Client: The target is a prevent-host-death family antitoxin from a type II toxin-antitoxin system of Alphaproteobacteria, possibly one domain of it: MASETVYILQTYVQGRGKGLKAEPQVGCKDAEEARRKAERLAPLRLGVVAFSVSADTEMGDYDEQPTIIFKSGRLPPPFSDED

The starting binder is an antibody Fv: VH: QVQLVQSGAEVKKPGASVKVSCKAFGYPFEDYTTHWVRQAPGQGLEWVGWIDAYLGNINYAQKFQGRVTMTRDTSISTAYMELSRLRSDDTAVYYCARGIPNKDDGGGFDYWGQGTMVTVSS VL: DIQMTQSPSSVSASVGDRVTIACRASQSIKSFLNWYQQRPGKAPQLLIYAASSLQSGVPSRFSGSGSGTDFTLTINSLQPEDFATYYCQQDDDTEYTFGGGTKLEIK

Where do they meet?

Consultant: Structures and outcomes here are all computed, with no experiment behind them. HC and LC mark the binder's heavy and light chains, each numbered sequentially; residues without that label are the target's.

HC Glu30 and HC Asp31 form salt bridges with Arg40 on a target helix, and HC Asp52 pairs with Arg45 just beyond it. HC Tyr54 and HC Leu55 cover Leu41, while HC Pro101 meets Leu44. The light chain lies along the strands and loop from Gln14 to Lys21. Each trial is compared with the parent, the best design so far.

Client: Does histidine in place of HC Leu55 make the association less stable?

Consultant: Yes, it is predicted to be less stable. This CDR-H2 leucine rests against Leu41, a match of two hydrophobic side chains. Histidine is more polar and probably suits that surface less, though the variant has no reliable pose to show it.

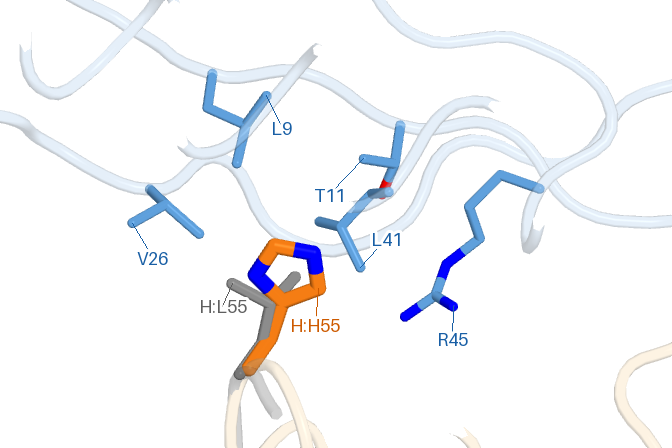
Histidine in place of HC Leu55, overlaid on the parent's pose near Leu41, with the old side chain gray, the new one orange and target residues blue. In every panel, a dashed line is a polar contact in that particular model; some don't hold up in repeat predictions, and the text doesn't count them.

Client: How does threonine in place of HC Asn57 alter recognition of the target?

Consultant: Predicted recognition worsens. The asparagine, also in CDR-H2, only grazes Glu23 and Pro24, and the variant cannot be placed with confidence. Such light contacts don't explain the loss.

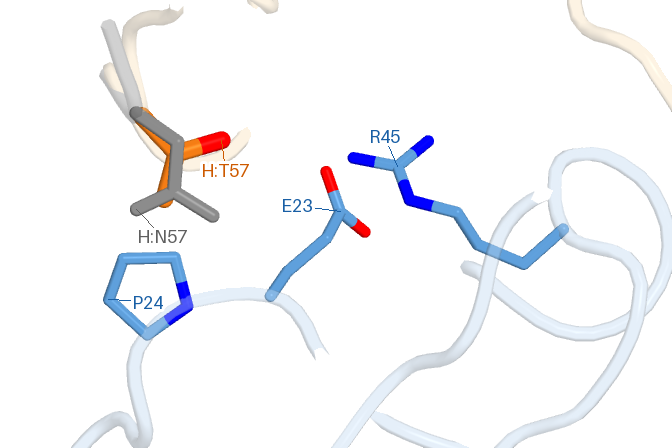
Threonine in place of HC Asn57, beside Glu23, Pro24 and Arg45.

Client: How does tyrosine in place of HC Asp52 compare with the parent?

Consultant: It probably underperforms. The CDR-H2 aspartate makes a salt bridge with Arg45, which a neutral ring cannot do. The new pose is uncertain, but lost charge and added bulk are both plausible causes.

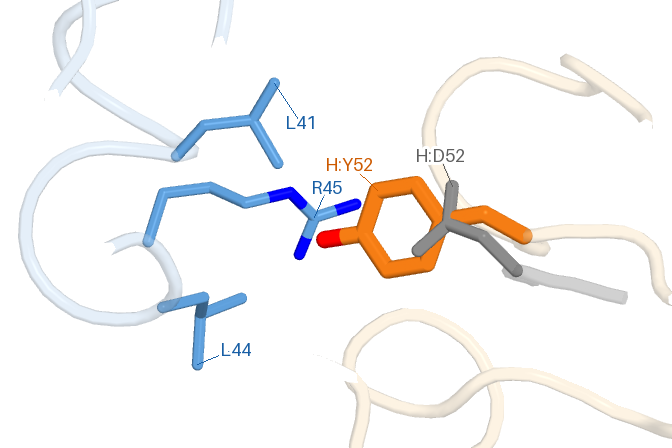
Tyrosine in place of HC Asp52, near Leu41, Leu44 and Arg45.

Client: Does valine in place of HC Asn102 destabilise the complex?

Consultant: Yes, the modelled association is less stable. The asparagine in CDR-H3 lies against Val13, and the variant gives no trustworthy pose. A hydrophobic neighbour might seem to invite valine, but the loop may need the amide or resist branching so close to its backbone.

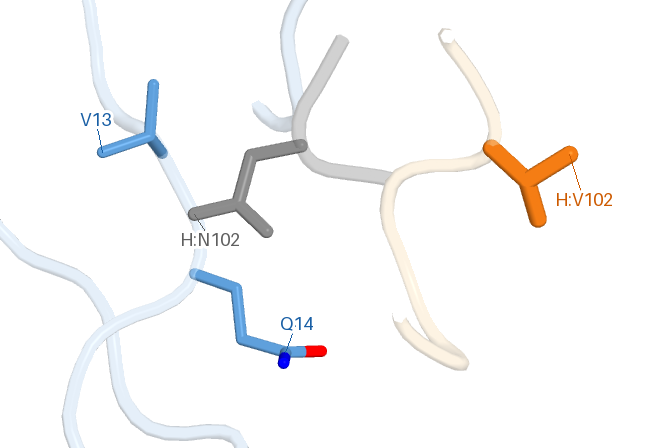
Valine in place of HC Asn102, overlaid on the parent's pose beside Val13 and Gln14.

Client: What does phenylalanine in place of HC Leu55 do to recognition?

Consultant: Recognition is predicted to worsen. Leucine's contact with Leu41 gives way to an uncertain arrangement. Since phenylalanine is hydrophobic too, I infer that size and shape matter here as well.

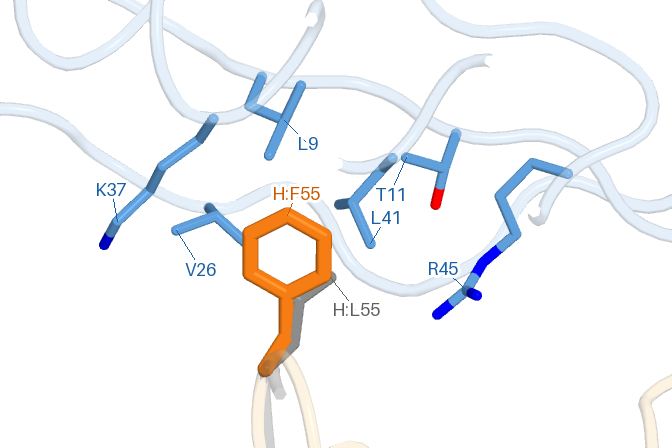
Phenylalanine in place of HC Leu55, overlaid on the parent's pose near Val26, Leu41 and Arg45.

Client: Evaluate tryptophan in place of HC Asp104 together with glutamate in place of LC Lys30.

Consultant: The pair probably outperforms the parent, and both swaps carry forward. In CDR-H3, the aspartate hardly reaches Leu46, whereas tryptophan spreads across Gln14, Lys18 and Leu46. Its broad ring can cover both a leucine and the carbon stems of polar side chains. In CDR-L1, lysine against Gly17 becomes glutamate against Lys18, plausibly a better charge match, though no salt bridge appears.

Elsewhere, HC Asn102 picks up Leu46 and HC Lys103 picks up Gln14, while HC Glu30 loses its bridge to Arg40. Because the swaps come together, neither can take the credit alone.

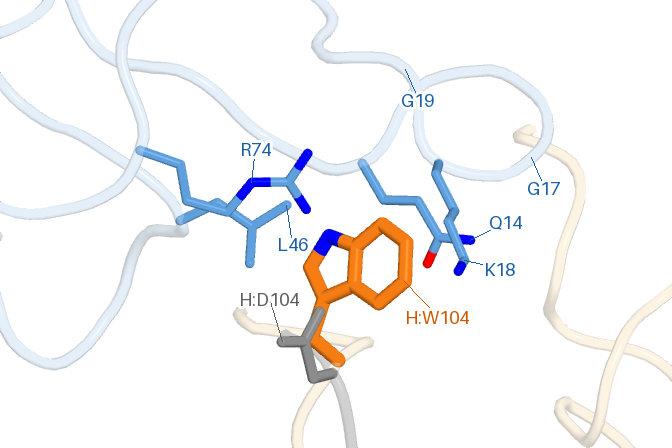
Tryptophan in place of HC Asp104, among Gln14, Lys18, Leu46 and Arg74.

Client: Is the association less stable with arginine in place of HC Lys103?

Consultant: Yes, computed stability falls. The CDR-H3 lysine leans on Gln14, which arginine only brushes. HC Asn57 loses a hydrogen bond it makes to Glu23 in this parent, HC Pro101 leaves Leu44, and HC Asn102 leaves Leu46. Some contacts form, including the HC Glu30 bridge to Arg40, but apparently don't compensate. Keeping the charge does not guarantee keeping the fit.

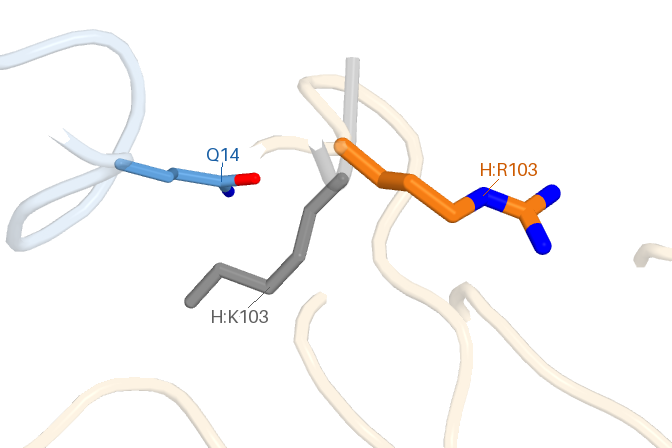
Arginine in place of HC Lys103, next to Gln14.

Client: How does aspartate in place of HC Leu55 change recognition?

Consultant: Predicted recognition becomes far worse. No dependable pose emerges, but a short, charged side chain is a poor substitute for leucine against Leu41. Taking a carboxylate out of water to face a hydrophobic surface is probably costly.

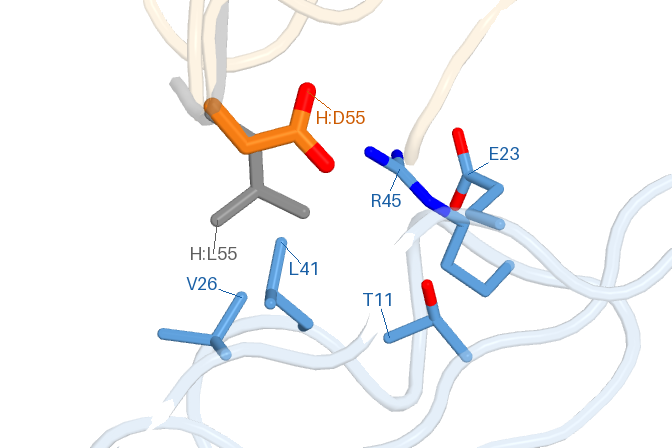
Aspartate in place of HC Leu55, overlaid on the parent's pose near Glu23, Leu41 and Arg45.

Client: How do asparagine in place of HC Asp52 and glycine in place of LC Asp92 fare together?

Consultant: They probably underperform the parent by a wide margin. Asparagine keeps roughly the shape of HC Asp52 but lacks the charge for its bridge to Arg45. LC Asp92 only skims Gln14, Gly15 and Gly17, although glycine could loosen its loop, CDR-L3. With paired swaps and an unresolved pose, the blame can't be divided.

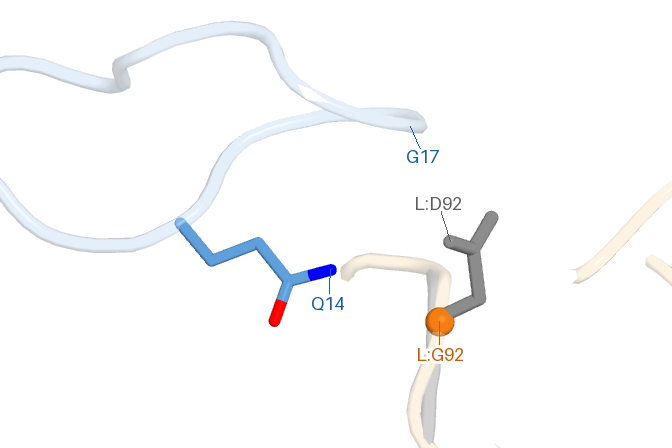
Glycine in place of LC Asp92, overlaid on the parent's pose beside Gln14 and Gly17.

Client: Does phenylalanine in place of HC Leu55, with proline in place of HC Asn57, weaken the association?

Consultant: Yes, it is expected to be far less stable. The parent's residues meet Leu41 and hydrogen-bond to Glu23, respectively; the variant's contacts are uncertain. Phenylalanine alone is unfavourable in the starting design, and proline, which cannot donate that bond, may also distort CDR-H2.

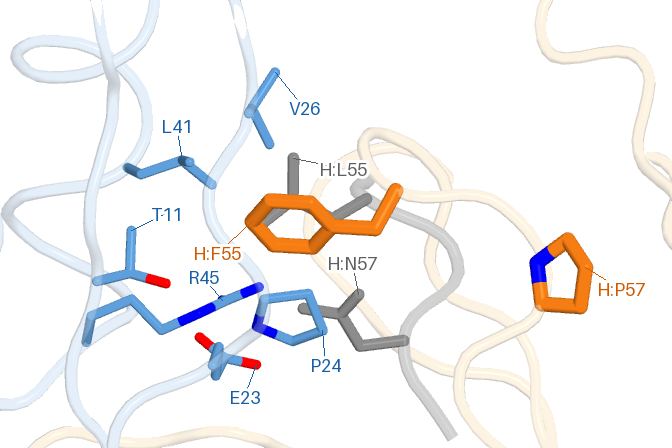
Phenylalanine in place of HC Leu55 and proline in place of HC Asn57, near Glu23, Pro24 and Leu41.

Client: On this parent, how does histidine in place of HC Leu55 affect recognition?

Consultant: Modelled recognition worsens sharply. Again the leucine against Leu41 is removed and no reliable pose results. The swaps in CDR-H3 and CDR-L1 don't seem to make this hydrophobic contact dispensable.

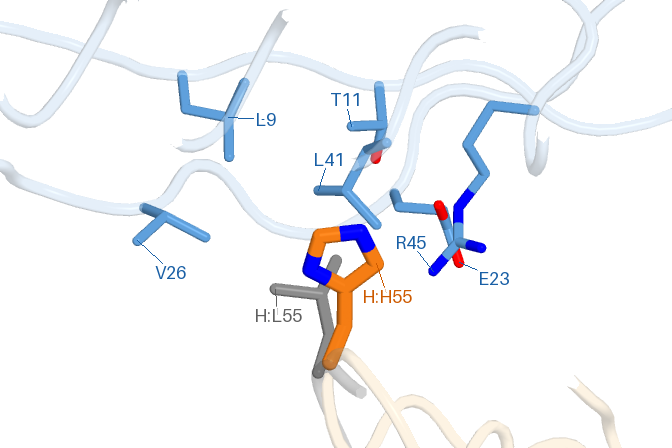
Histidine in place of HC Leu55, overlaid on the parent's pose near Glu23, Val26 and Leu41.

Client: Weigh leucine in place of HC Pro101 against the parent.

Consultant: It probably does better, and becomes the new parent. Proline sits against Leu44, while leucine reaches Val13, another hydrophobic partner. HC Asn102 takes over Leu44 and hydrogen-bonds to the backbone of Pro43, and HC Glu30 regains Arg40. The contacts of HC Asn102 with Leu46 and HC Lys103 with Gln14 fade. Removing proline's constraint may let CDR-H3 settle better between strand and helix.

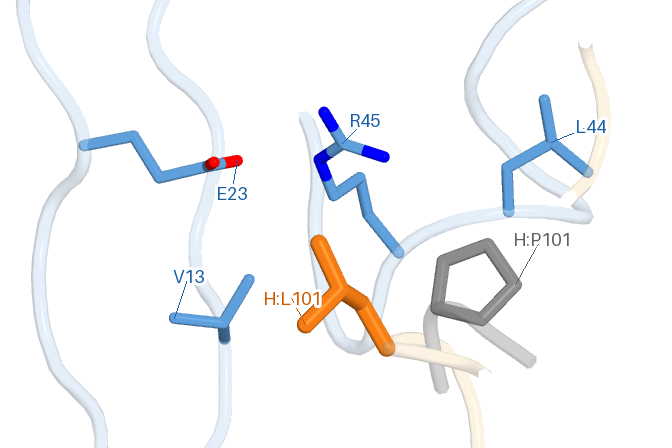
Leucine in place of HC Pro101, near Val13, Leu44 and Arg45.

Client: Do serine in place of LC Glu30 and tyrosine in place of LC Phe32 make the complex less stable?

Consultant: Yes, predicted stability drops. Serine retains little of glutamate's contact, now with Gly17, while tyrosine covers Gln14 and Gly17 as phenylalanine does. HC Trp104 also loses its packing against Lys18 and Leu20. CDR-L1 may help hold this stretch against the tryptophan, but either swap could be responsible.

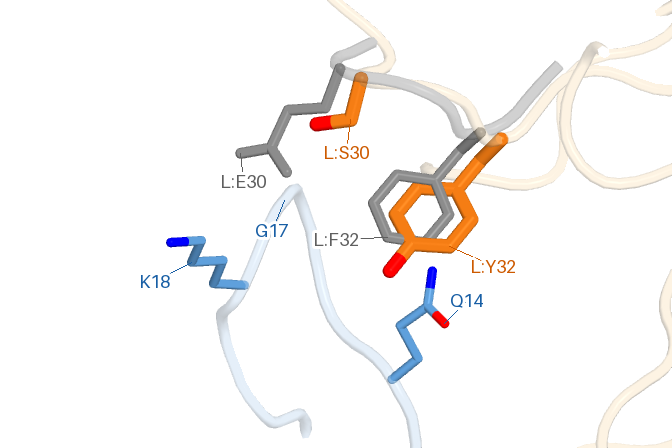
Serine in place of LC Glu30 and tyrosine in place of LC Phe32, beside Gln14, Gly17 and Lys18.

Client: What happens to recognition with glutamate in place of HC Asp31 and leucine in place of HC Lys103?

Consultant: It is predicted to be much worse. The CDR-H1 aspartate bridges to Arg40 and touches Leu44, while the lysine is only lightly engaged with Gln14 and Leu46. A longer acid might fit the helix badly, or leucine might disturb CDR-H3. There is no credible pose to help decide.

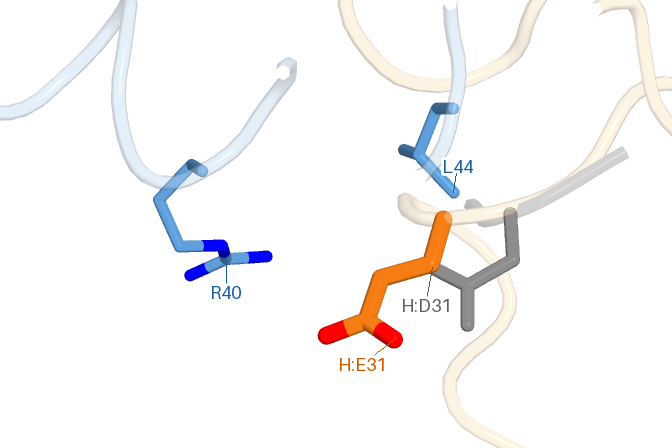
Glutamate in place of HC Asp31, beside Arg40 and Leu44.

Client: How does asparagine in place of LC Asp93 measure up?

Consultant: It probably matches the parent, which stays. Aspartate rests on Arg16; asparagine instead lies against Gln14 and hydrogen-bonds to its backbone. HC Lys103 also regains Gln14, but the backbone of LC Asp91 loses its bond to that residue. It looks like an even trade.

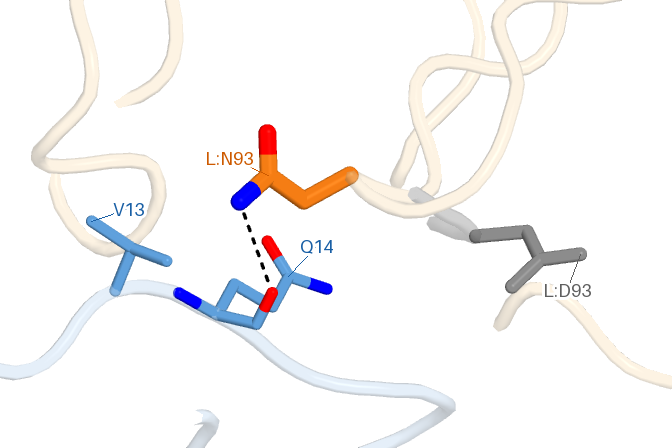
Asparagine in place of LC Asp93, near Val13 and Gln14, with the parent overlaid on the variant's pose.

Client: Does threonine in place of HC Asn57 destabilise this parent's association?

Consultant: Yes, the computed association is less stable. Here asparagine hydrogen-bonds to Glu23, which threonine scarcely touches. Its hydroxyl may lack the reach. That can't be the whole explanation, since the swap also hurts the starting design, where the bond is absent.

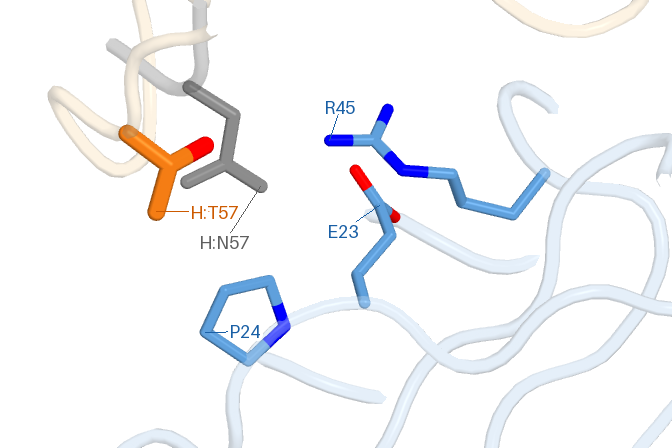
Threonine in place of HC Asn57, near Glu23, Pro24 and Arg45.

Client: How does tyrosine in place of LC Asp92 alter recognition?

Consultant: Predicted recognition improves, and the swap is kept. In the parent, aspartate has a salt bridge with Arg16 and a hydrogen bond to the Gly17 backbone. Tyrosine lies against both residues, while its own backbone bonds to Gln14 and to the backbone of Gly17.

Next door, LC Asp93 takes over the salt bridge. LC Thr94 shifts from Lys21 to Gly15, and LC Ser28 loses a backbone bond to Arg16. The likely benefit is broader cover of the target's loop with the charge pairing preserved.

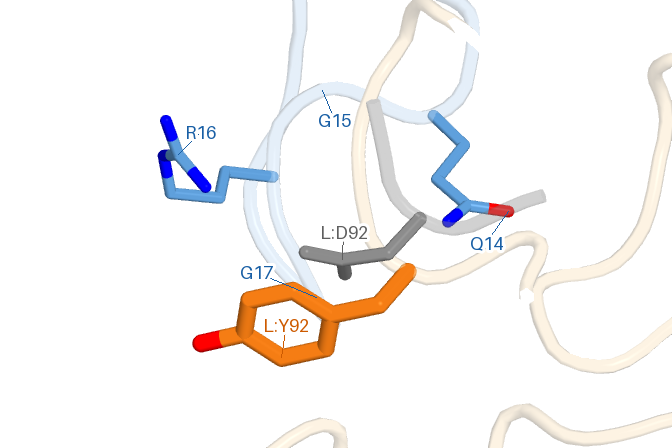
Tyrosine in place of LC Asp92, alongside Gln14, Gly15, Arg16 and Gly17.

Client: Evaluate alanine in place of LC Asp93 with glutamine in place of LC Thr94.

Consultant: The pair probably performs like the parent and is not carried forward. Alanine gives up the bridge to Arg16. Where threonine meets Gly15, the longer glutamine hydrogen-bonds to Lys21 and the Gln14 backbone, which may offset that loss.

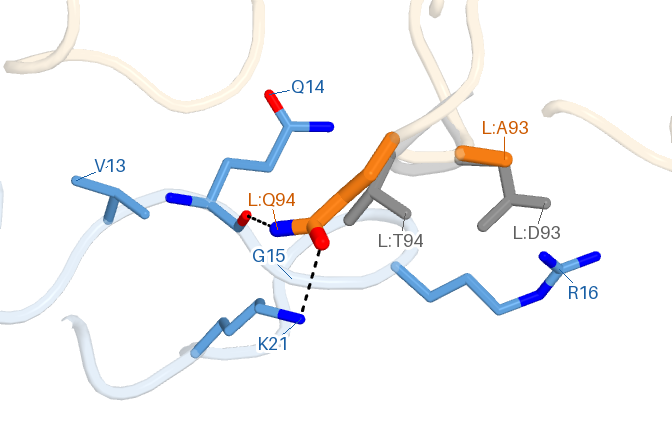
Alanine in place of LC Asp93 and glutamine in place of LC Thr94, near Gln14, Arg16 and Lys21.

Client: Which design is best overall?

Consultant: The one with HC Leu101, HC Trp104, LC Glu30 and LC Tyr92. It is predicted to be far better than the start, with a confidently modelled interface.

Its sequence is: VH: QVQLVQSGAEVKKPGASVKVSCKAFGYPFEDYTTHWVRQAPGQGLEWVGWIDAYLGNINYAQKFQGRVTMTRDTSISTAYMELSRLRSDDTAVYYCARGILNKWDGGGFDYWGQGTMVTVSS VL: DIQMTQSPSSVSASVGDRVTIACRASQSIESFLNWYQQRPGKAPQLLIYAASSLQSGVPSRFSGSGSGTDFTLTINSLQPEDFATYYCQQDYDTEYTFGGGTKLEIK

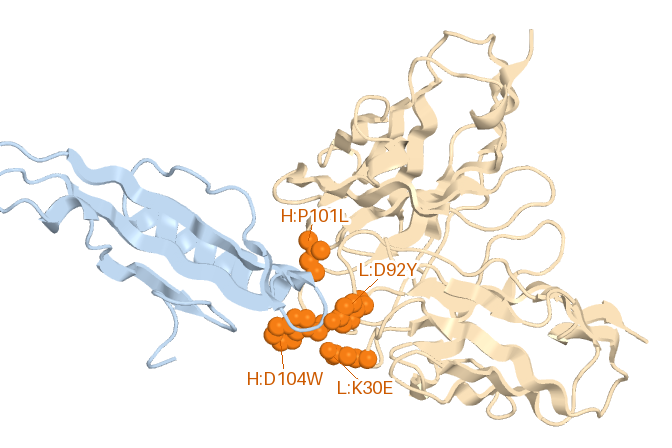
The whole final complex, with the target pale blue, the binder pale orange and side chains that differ from the start as orange spheres.

Client: So what does this target want from a binder?

Consultant: Around the helix, the predictions favour acids facing the arginines: HC Glu30 and HC Asp31 for Arg40, and HC Asp52 for Arg45. They favour HC Leu55 beside HC Tyr54 over Leu41, and the amide of HC Asn57 toward Glu23.

In CDR-H3, they favour aliphatic HC Leu101 on Val13, followed by HC Asn102 bonding to Pro43, and HC Lys103. Along Gln14 to Leu20, they favour aromatic cover from LC Phe32, LC Tyr92 and HC Trp104, whose benefit is seen only together with LC Glu30. LC positions 93 and 94 appear to allow some trading of contacts.

They argue against rings or an acid at HC 55, removing the charge at HC 52, threonine at HC 57 and valine at HC 102. Even a conservative swap such as arginine at HC 103 is best avoided.